# Variants of a minibinder against a bacterial DUF3783 domain-containing protein

The target was a bacterial DUF3783 domain-containing protein.

Target sequence: MSGTTFKKVEASTRSLYGPRAMLVCGFSPADQDKLMRMTGDMGLSPLPMIFTTETDGTVCLGDLVNRPDQSGRGGDSPGLARAIVLSGITEAELHRILTAYRESGLPRPLWATLTPTSENWPLSELLAELDAERRAMENRKQP

Starting binder: MYKGKKRYKVYKLKKGAPPEFAPSYTLIAESAKDAYLFVKEYAAKDYDYYILNEEGEEVAIIRFN

Here is the predicted structure of the unmutated complex.
């Protein structure tokens, strides 16, 4: 019992899997600007932001999250689903980002974290799975 | 279900917060056990965590006192 408190404090400061990044898909330039302002106001350590383009659907998540920071000159992908993939941030930062986003007034995105499993997925396959998860939750009346 | 992998919805509820507004995200894992272990490794004591499968069934809860 006593060891749980020390482990949890230590665990909450470790970064999640992957390189530190926020991968942003399906946001308009105006919404990208709002997102950059939101993250800038949070006082986080520098967080690279990668804005996908329409042709990035075939690129694996691991490759996308390793791109250099694109703040101020990101891609535009209006044909792709609105989604945010978080990589390599702490668990505390994850919660802060999710909470701040809800308060920002921006449209709800599909949210995911990078895992050893998903890093090898093409972006389009991840987006399909996130959409399927959303549809399954909307149909939760099923047994 | 891509390559036998499964998706899990993770809800994070700060203690004392209204549950209907809990932030959530998707986790891709091979099993409910793997999803649980992934969340447990990074879990913070200020939060309770609810992990749901693709059918919306609760498969794990992580709580601290």
């Amino acid at each position: 019992m006593s060891g749980t408190t020390f482990k949890k404090v230590e665990a909450s400061t470790r970064s999640l899997y992957g390189p530190r990044a926020m991968l942003v898909c399906g946001f308009s330039p105006a919404d990208q600007d709002k997102l950059m302002r939101m993250t800038g106001d949070m006082g986080l350590s520098p967080l690279p932001m990668i804005f996908t383009t329409e042709t990035d659907g075939t690129v694996c998540l691991g490759d996308l999250v390793n791109r250099p920071d694109q703040s101020g000159r990101g891609g535009d992908s209006p044909g792709l689903a609105r989604a945010i993939v978080l990589s390599g941030i702490t668990e505390a930062e994850l919660h802060r980002i999710l909470t701040a986003y809800r308060e920002s007034g921006l449209p709800r995105p599909l949210w995911a974290t990078l895992t050893p499993t998903s890093e090898n997925w093409p972006l389009s396959e991840l987006l399909a799975e996130l959409d399927a998860e959303r549809r399954a939750m909307e149909n939760r009346k099923q047994p | 279900m891509y390559k036998g992998k499964k998706r899990y919805k993770v809800y994070k509820l700060k203690k004392g917060a209204p549950p209907e507004f809990a932030p959530s995200y998707t986790l891709i894992a091979e099993s409910a056990k793997d999803a649980y272990l992934f969340v447990k490794e990074y879990a913070a004591k200020d939060y309770d965590y609810y992990i749901l499968n693709e059918e919306g069934e609760e498969v794990a809860i992580i709580r601290f006192n």

All structures and outcomes here were computed, and none was confirmed by experiment.

## K9→L, F21→S, I28→Q and K40→E

With K9→L, F21→S, I28→Q and K40→E, the binder scored far below the starting design, which remained the incumbent. Binder K9 had formed a salt bridge with target E133, F21 had rested against target R102, and I28 had nestled against target W121 and L126, while K40 had no steady partner. The variant could not be placed reliably, so blaming the lost charge pair or nonpolar packing is only inference.

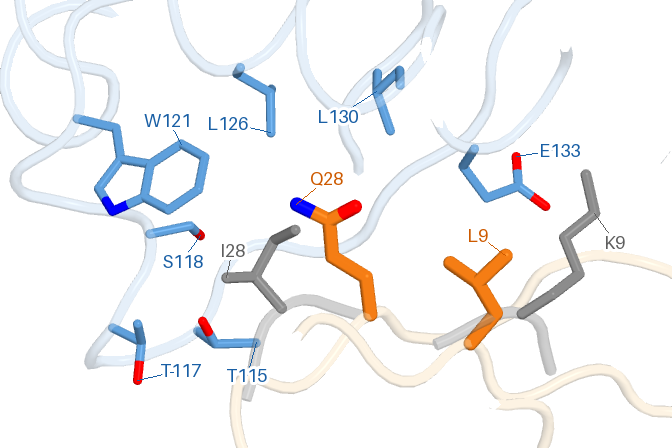
I28→Q and K9→L overlaid on the earlier pose near target W121, L126 and E133, with old side chains gray, new ones orange and target residues blue. Here and below, any dashes link polar atoms that lie close in one sampled model; the discussion ignores those that don't recur across predictions.

## P23→D, F38→L, Y42→I and F64→W

Together, P23→D, F38→L, Y42→I and F64→W were predicted to impair binding severely. In the incumbent, P23 met target L98, F64 met target K8, and the helix residues F38 and Y42 covered target loop residues including L16 and T115. A carboxylate beside a leucine and smaller side chains on the helix were both plausible costs, but no dependable arrangement emerged to distinguish them.

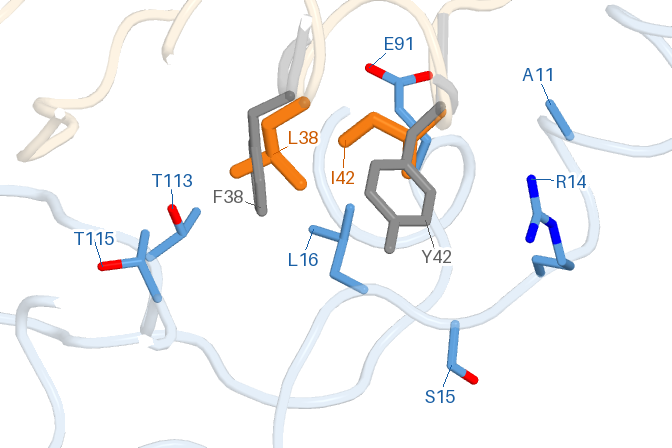
Y42→I and F38→L on the earlier pose, with target R14, L16, E91 and T115.

## A29→L, A43→Q and N53→L

The variant carrying A29→L, A43→Q and N53→L was expected to be a much weaker binder. The binder's alanines had only grazed target T117 and K8, respectively, and N53 had no lasting contact. Larger side chains may have crowded the interface or strained the fold, but the docking was uncertain and these sparse contacts did not explain the loss.

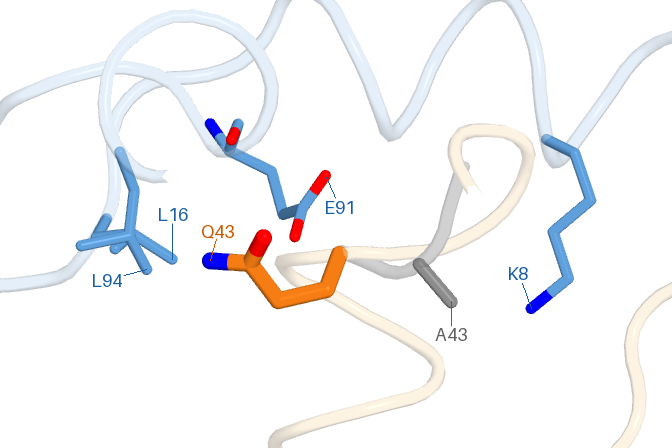
A43→Q on the earlier pose, with target K8, L16, E91 and L94.

## Y2→W, Y42→M and N53→F

The modelled interface deteriorated sharply with Y2→W, Y42→M and N53→F. Binder Y2 had leaned from a loop onto target W121 and E125, and Y42 had lain against target R14, L16 and E91. N53 had no regular partner on the target. Without a trustworthy model of the complex, I could not single out any change.

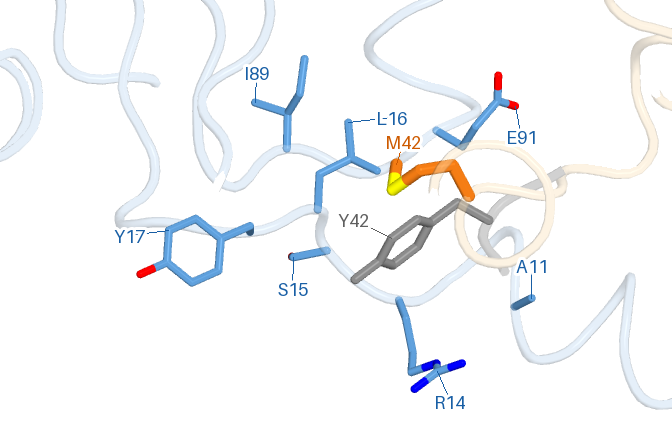
Y42→M superimposed on the earlier pose beside target R14, L16 and E91.

## Y42→L

On its own, Y42→L was predicted to improve binding, and this variant became the incumbent. The leucine kept the binder helix against target R14 and L16 while exchanging E91 for S15. Elsewhere, binder K9 reached target M137, T26 met target E133, and E54 gained a backbone hydrogen bond with target R140. A compact, helix-friendly side chain may have let the whole binder settle differently.

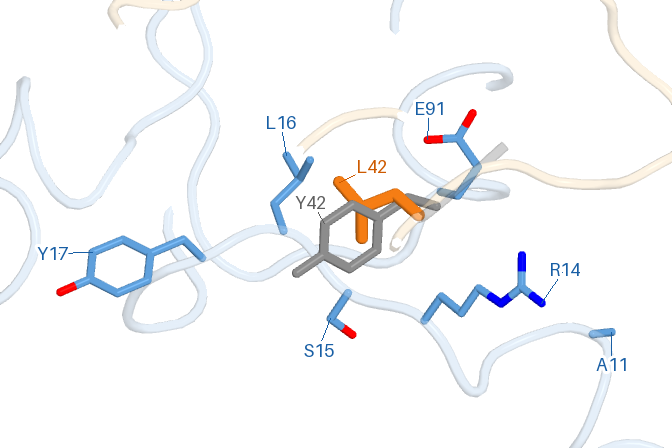
Y42→L among target R14, S15, L16 and E91.

## T26→S

T26→S scored far below the new incumbent. Binder T26, in the second strand, had made backbone hydrogen bonds with the target strand at W111 and T113, contacted target L130, and hydrogen-bonded to target E133. Serine retains the backbone and hydroxyl, yet the binder no longer had a well-defined position. Threonine's extra methyl group probably mattered for packing, and its branching for holding a strand conformation.

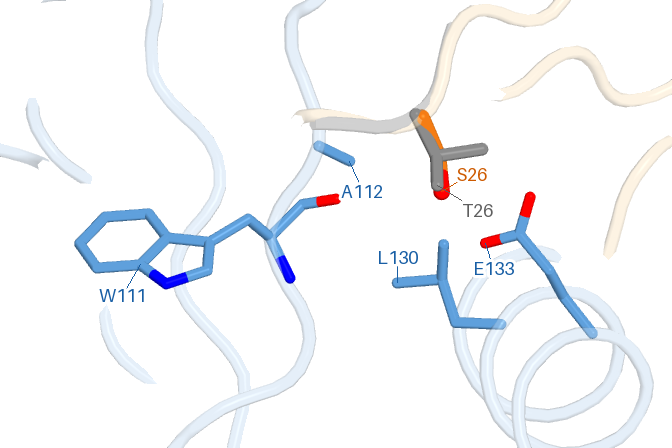
T26→S on the earlier pose, facing target W111, A112, L130 and E133.

## I28→M, E30→T and G56→Q

Combining I28→M, E30→T and G56→Q gave a design expected to be a stronger binder, and all three were carried forward. Binder M28 preserved the backbone hydrogen bond to target T115 and the packing against T117, S118, W121 and L126, and extended to E129. Binder Q56 lay against target M137 and R140, where glycine had only brushed R140, while T30 stayed marginal to target T117.

Binder F38 also gained target P116, although R7 lost its hydrogen bond to the target E129 backbone and K9 drew away from target M137 and the like-charged R108. The added packing may have outweighed the losses.

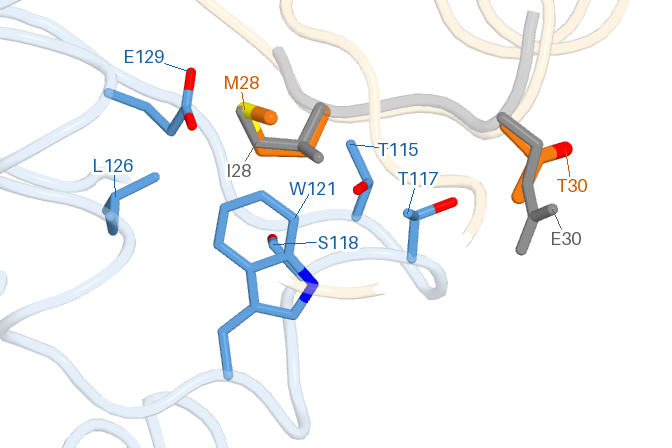
I28→M and E30→T with target T115, T117, W121, L126 and E129.

## M28→I

After the single reversal M28→I, the binder was predicted to bind more weakly, so methionine stayed. Isoleucine held the same backbone bond to target T115 and the same neighbours, except for target E129. The reach of the longer, flexible methionine therefore seemed useful in this background.

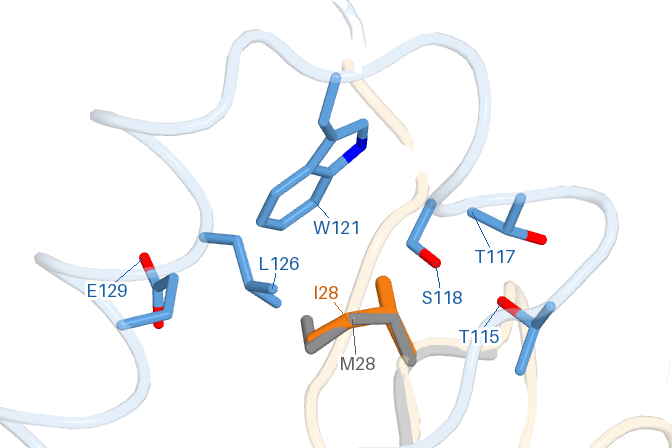
M28→I beside target W121, L126 and E129.

## T26→D, M28→D and F64→I

T26→D, M28→D and F64→I were predicted to impair binding greatly. Binder T26 and M28 had faced target L130, W121 and L126, with the acidic E129 and E133 alongside, whereas F64 had only skimmed target K7. No reliable complex was obtained, but aspartate favors strands poorly, and burying its charge near glutamates would probably be costly.

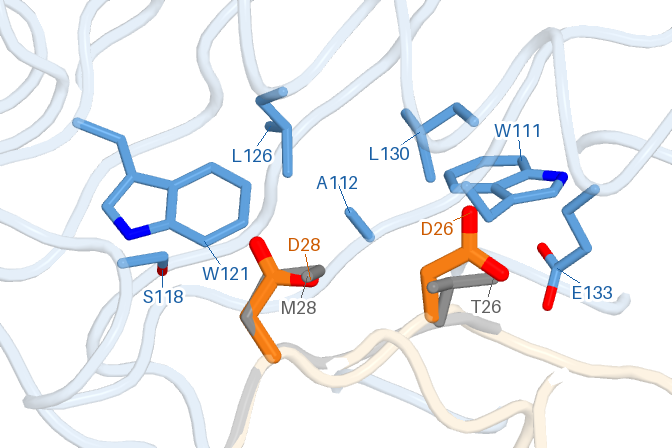
M28→D and T26→D on the earlier pose, with target W111, W121, L126, L130 and E133.

## M28→I, T30→E and E41→Y

The variant with M28→I, T30→E and E41→Y scored far below the incumbent. Isoleucine alone had already given up the contact with target E129. Binder T30 had been at the fringe of target T117, and E41 at the fringe of target T13 and R14. Those light contacts did not explain the larger drop, and the variant's placement was unresolved.

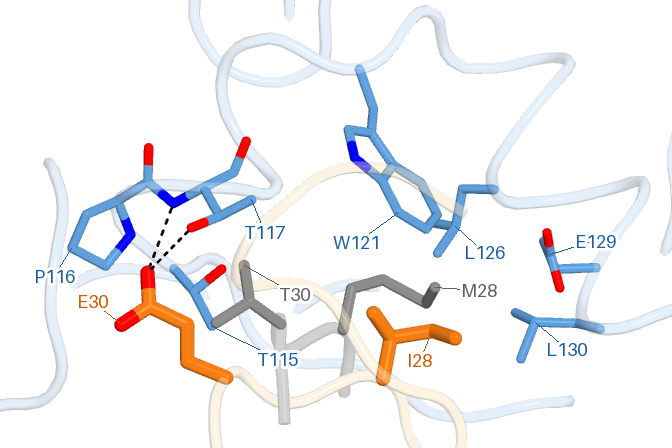
M28→I and T30→E near target T117, W121, L126 and E129.

## F38→R, E41→N, L42→Y and A44→L

With F38→R, E41→N, L42→Y and A44→L, the modelled interface deteriorated greatly. These changes remade the binder helix and the adjoining loop. F38 had covered target T115 and P116, L42 had by now settled against target S15, L16 and E91, and A44 also met that glutamate. Arginine may have been a poor substitute for a flat ring against proline, though the complex was too uncertain to show it.

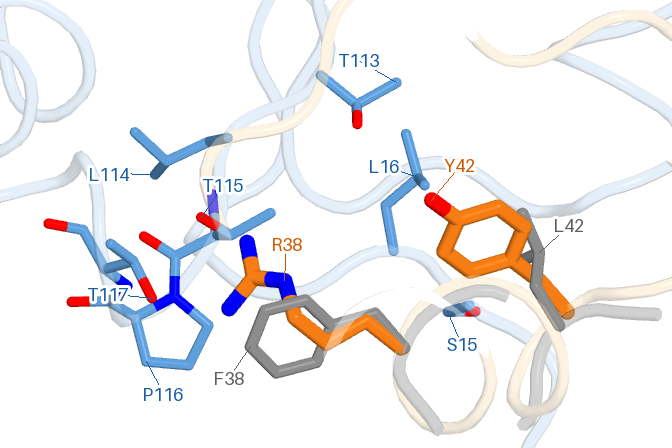
L42→Y and F38→R on the earlier pose, with target S15, L16, T115 and P116.

## L42→Y

L42→Y alone was expected to make a much weaker binder, and the incumbent kept its leucine. That side chain had fitted against target S15, L16 and E91, whereas the tyrosine variant found no convincing orientation. Since the starting design had accommodated tyrosine, any difficulty with the larger ring presumably depended on the surrounding sequence.

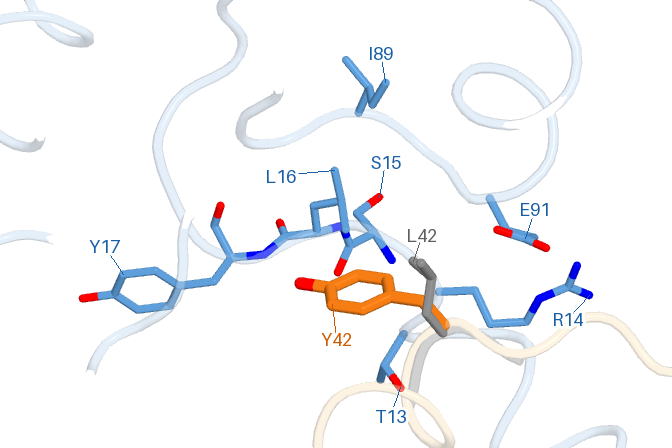
L42→Y overlaid on the earlier pose near target R14, S15, L16 and E91.

## F38→S, Y47→L, Y49→R and F64→W

A binder bearing F38→S, Y47→L, Y49→R and F64→W was predicted to bind far more weakly. On the incumbent's third strand, Y47 and Y49 had supplied both packing and hydrogen bonds to target H95 and E91, respectively. A leucine side chain cannot hydrogen-bond, and serine at binder position 38 would cover little of target T115 and P116. Either could have contributed, but the new contacts could not be established.

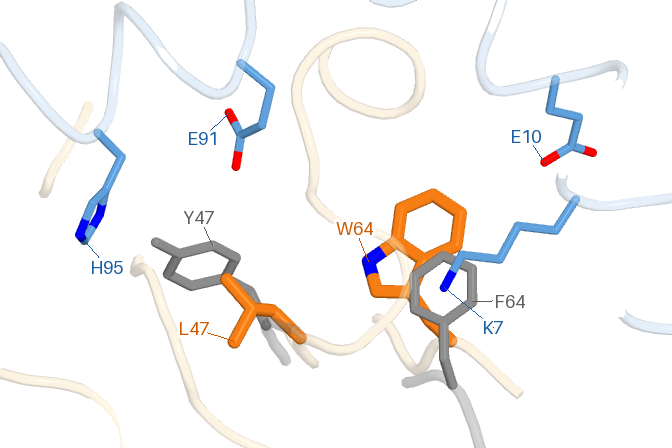
F64→W and Y47→L on the earlier pose, with target K7, E10, E91 and H95.

## F21→E, M28→I, E41→Y and L42→Y

The variant with F21→E, M28→I, E41→Y and L42→Y was predicted to bind far more tightly and became the incumbent. Binder Y41 lay against target R14 and made a backbone hydrogen bond with it, where glutamate had hardly made contact. Binder Y42 met target R14, L16 and E91. Binder E21 kept the backbone hydrogen bond to target R102 and brought a complementary charge nearby, although no salt bridge appeared. Binder I28 again fell short of target E129.

M28→I and L42→Y had each scored below the previous incumbent alone, and E41→Y had been part of an unfavorable combination. Perhaps the adjacent tyrosines cooperated around target R14, helped by the acidic residue near R102, but no variant isolated the source of the gain.

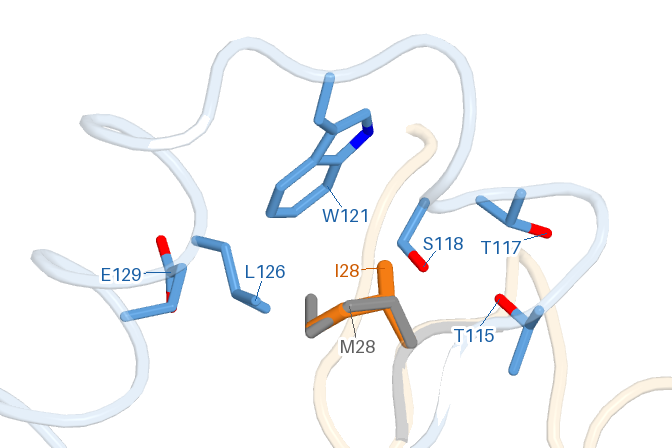
M28→I with target T115, T117, S118, W121, L126 and E129.

## K5→N, E21→D, F38→P and Y41→F

K5→N, E21→D, F38→P and Y41→F together scored far below that incumbent. Binder K5 had rested on target W121, and E21, F38 and Y41 had engaged target R102, P116 and R14, respectively. Two changes were conservative, but proline removes an aromatic ring and tends to disrupt a helix. I suspected it most, without a dependable structure to check against.

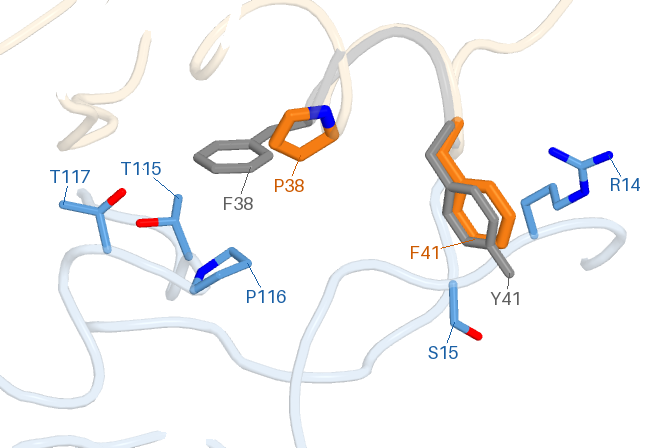
Y41→F and F38→P on the earlier pose, beside target R14, T115 and P116.

## Y25→F, L27→M, F38→R and Y41→N

The modelled interface deteriorated steeply with Y25→F, L27→M, F38→R and Y41→N, leaving the incumbent in place. Binder Y25 had sat against target L94, W111 and T113, L27 and F38 had shared target T115, and Y41 had engaged target R14. Losing the rings at binder positions 38 and 41 looked more drastic than the strand changes, but the binding geometry was undetermined and the effects could not be separated.

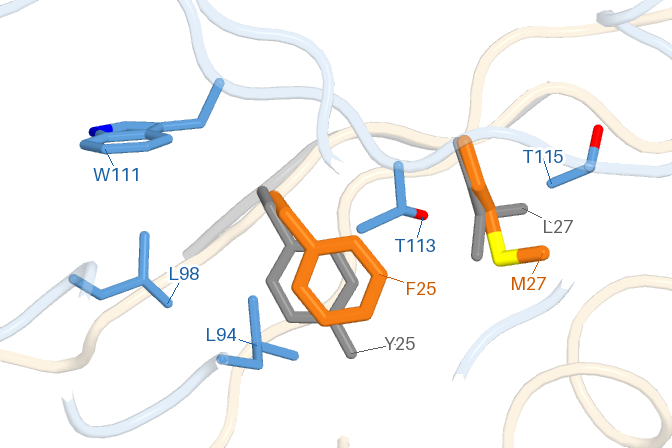
Y25→F and L27→M on the earlier pose, with target L94, W111, T113 and T115.

## The best design and what the predictions favor

The best design came from the F21→E, M28→I, E41→Y and L42→Y variant. It scored far above the start, with a confidently predicted interface. Because positions 28 and 42 had reverted, its net changes were F21→E, E30→T, E41→Y and G56→Q.

Final binder: MYKGKKRYKVYKLKKGAPPEEAPSYTLIATSAKDAYLFVKYYAAKDYDYYILNEEQEEVAIIRFN

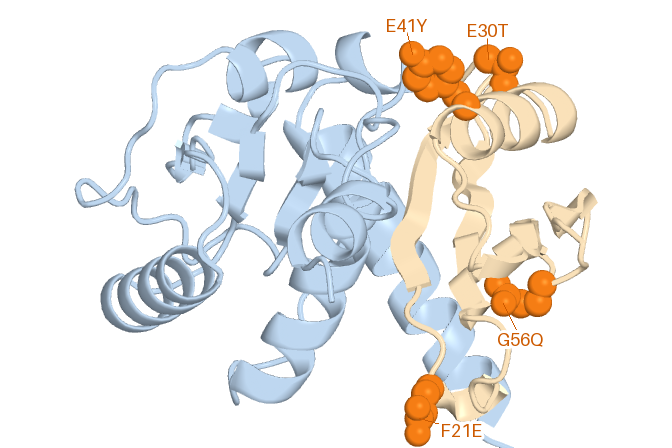
The whole final complex, with the target pale blue, the binder pale orange and side chains that differ from the start as orange spheres.

The predictions favor a binder strand hydrogen-bonded through its backbone to target W111, T113 and T115. In the best design, that strand carried an aromatic Y25, a branched T26 and nonpolar L27 and I28. Threonine had direct support, since even serine fared badly. Position 28 suited methionine or isoleucine against target W121 and L126, with methionine ahead in the only isolated comparison.

Around this strand, the favored arrangement puts binder F38 against target P116, Y41 and Y42 against target R14, and the hydrogen-bonding Y47 and Y49 beside target H95 and E91. Binder R7 and K12 form salt bridges with target E129 and E91, while E21 and Q56 reach target R102 and R140. Most of these preferences rest on modelled contacts and grouped changes.

The predictions argue against combinations that put acidic side chains at binder positions 26 and 28, strip the ring from position 38, or introduce proline into the helix. They also favor judging each side chain in context: leucine beat tyrosine at position 42 in both direct comparisons, yet the best combination carried tyrosine.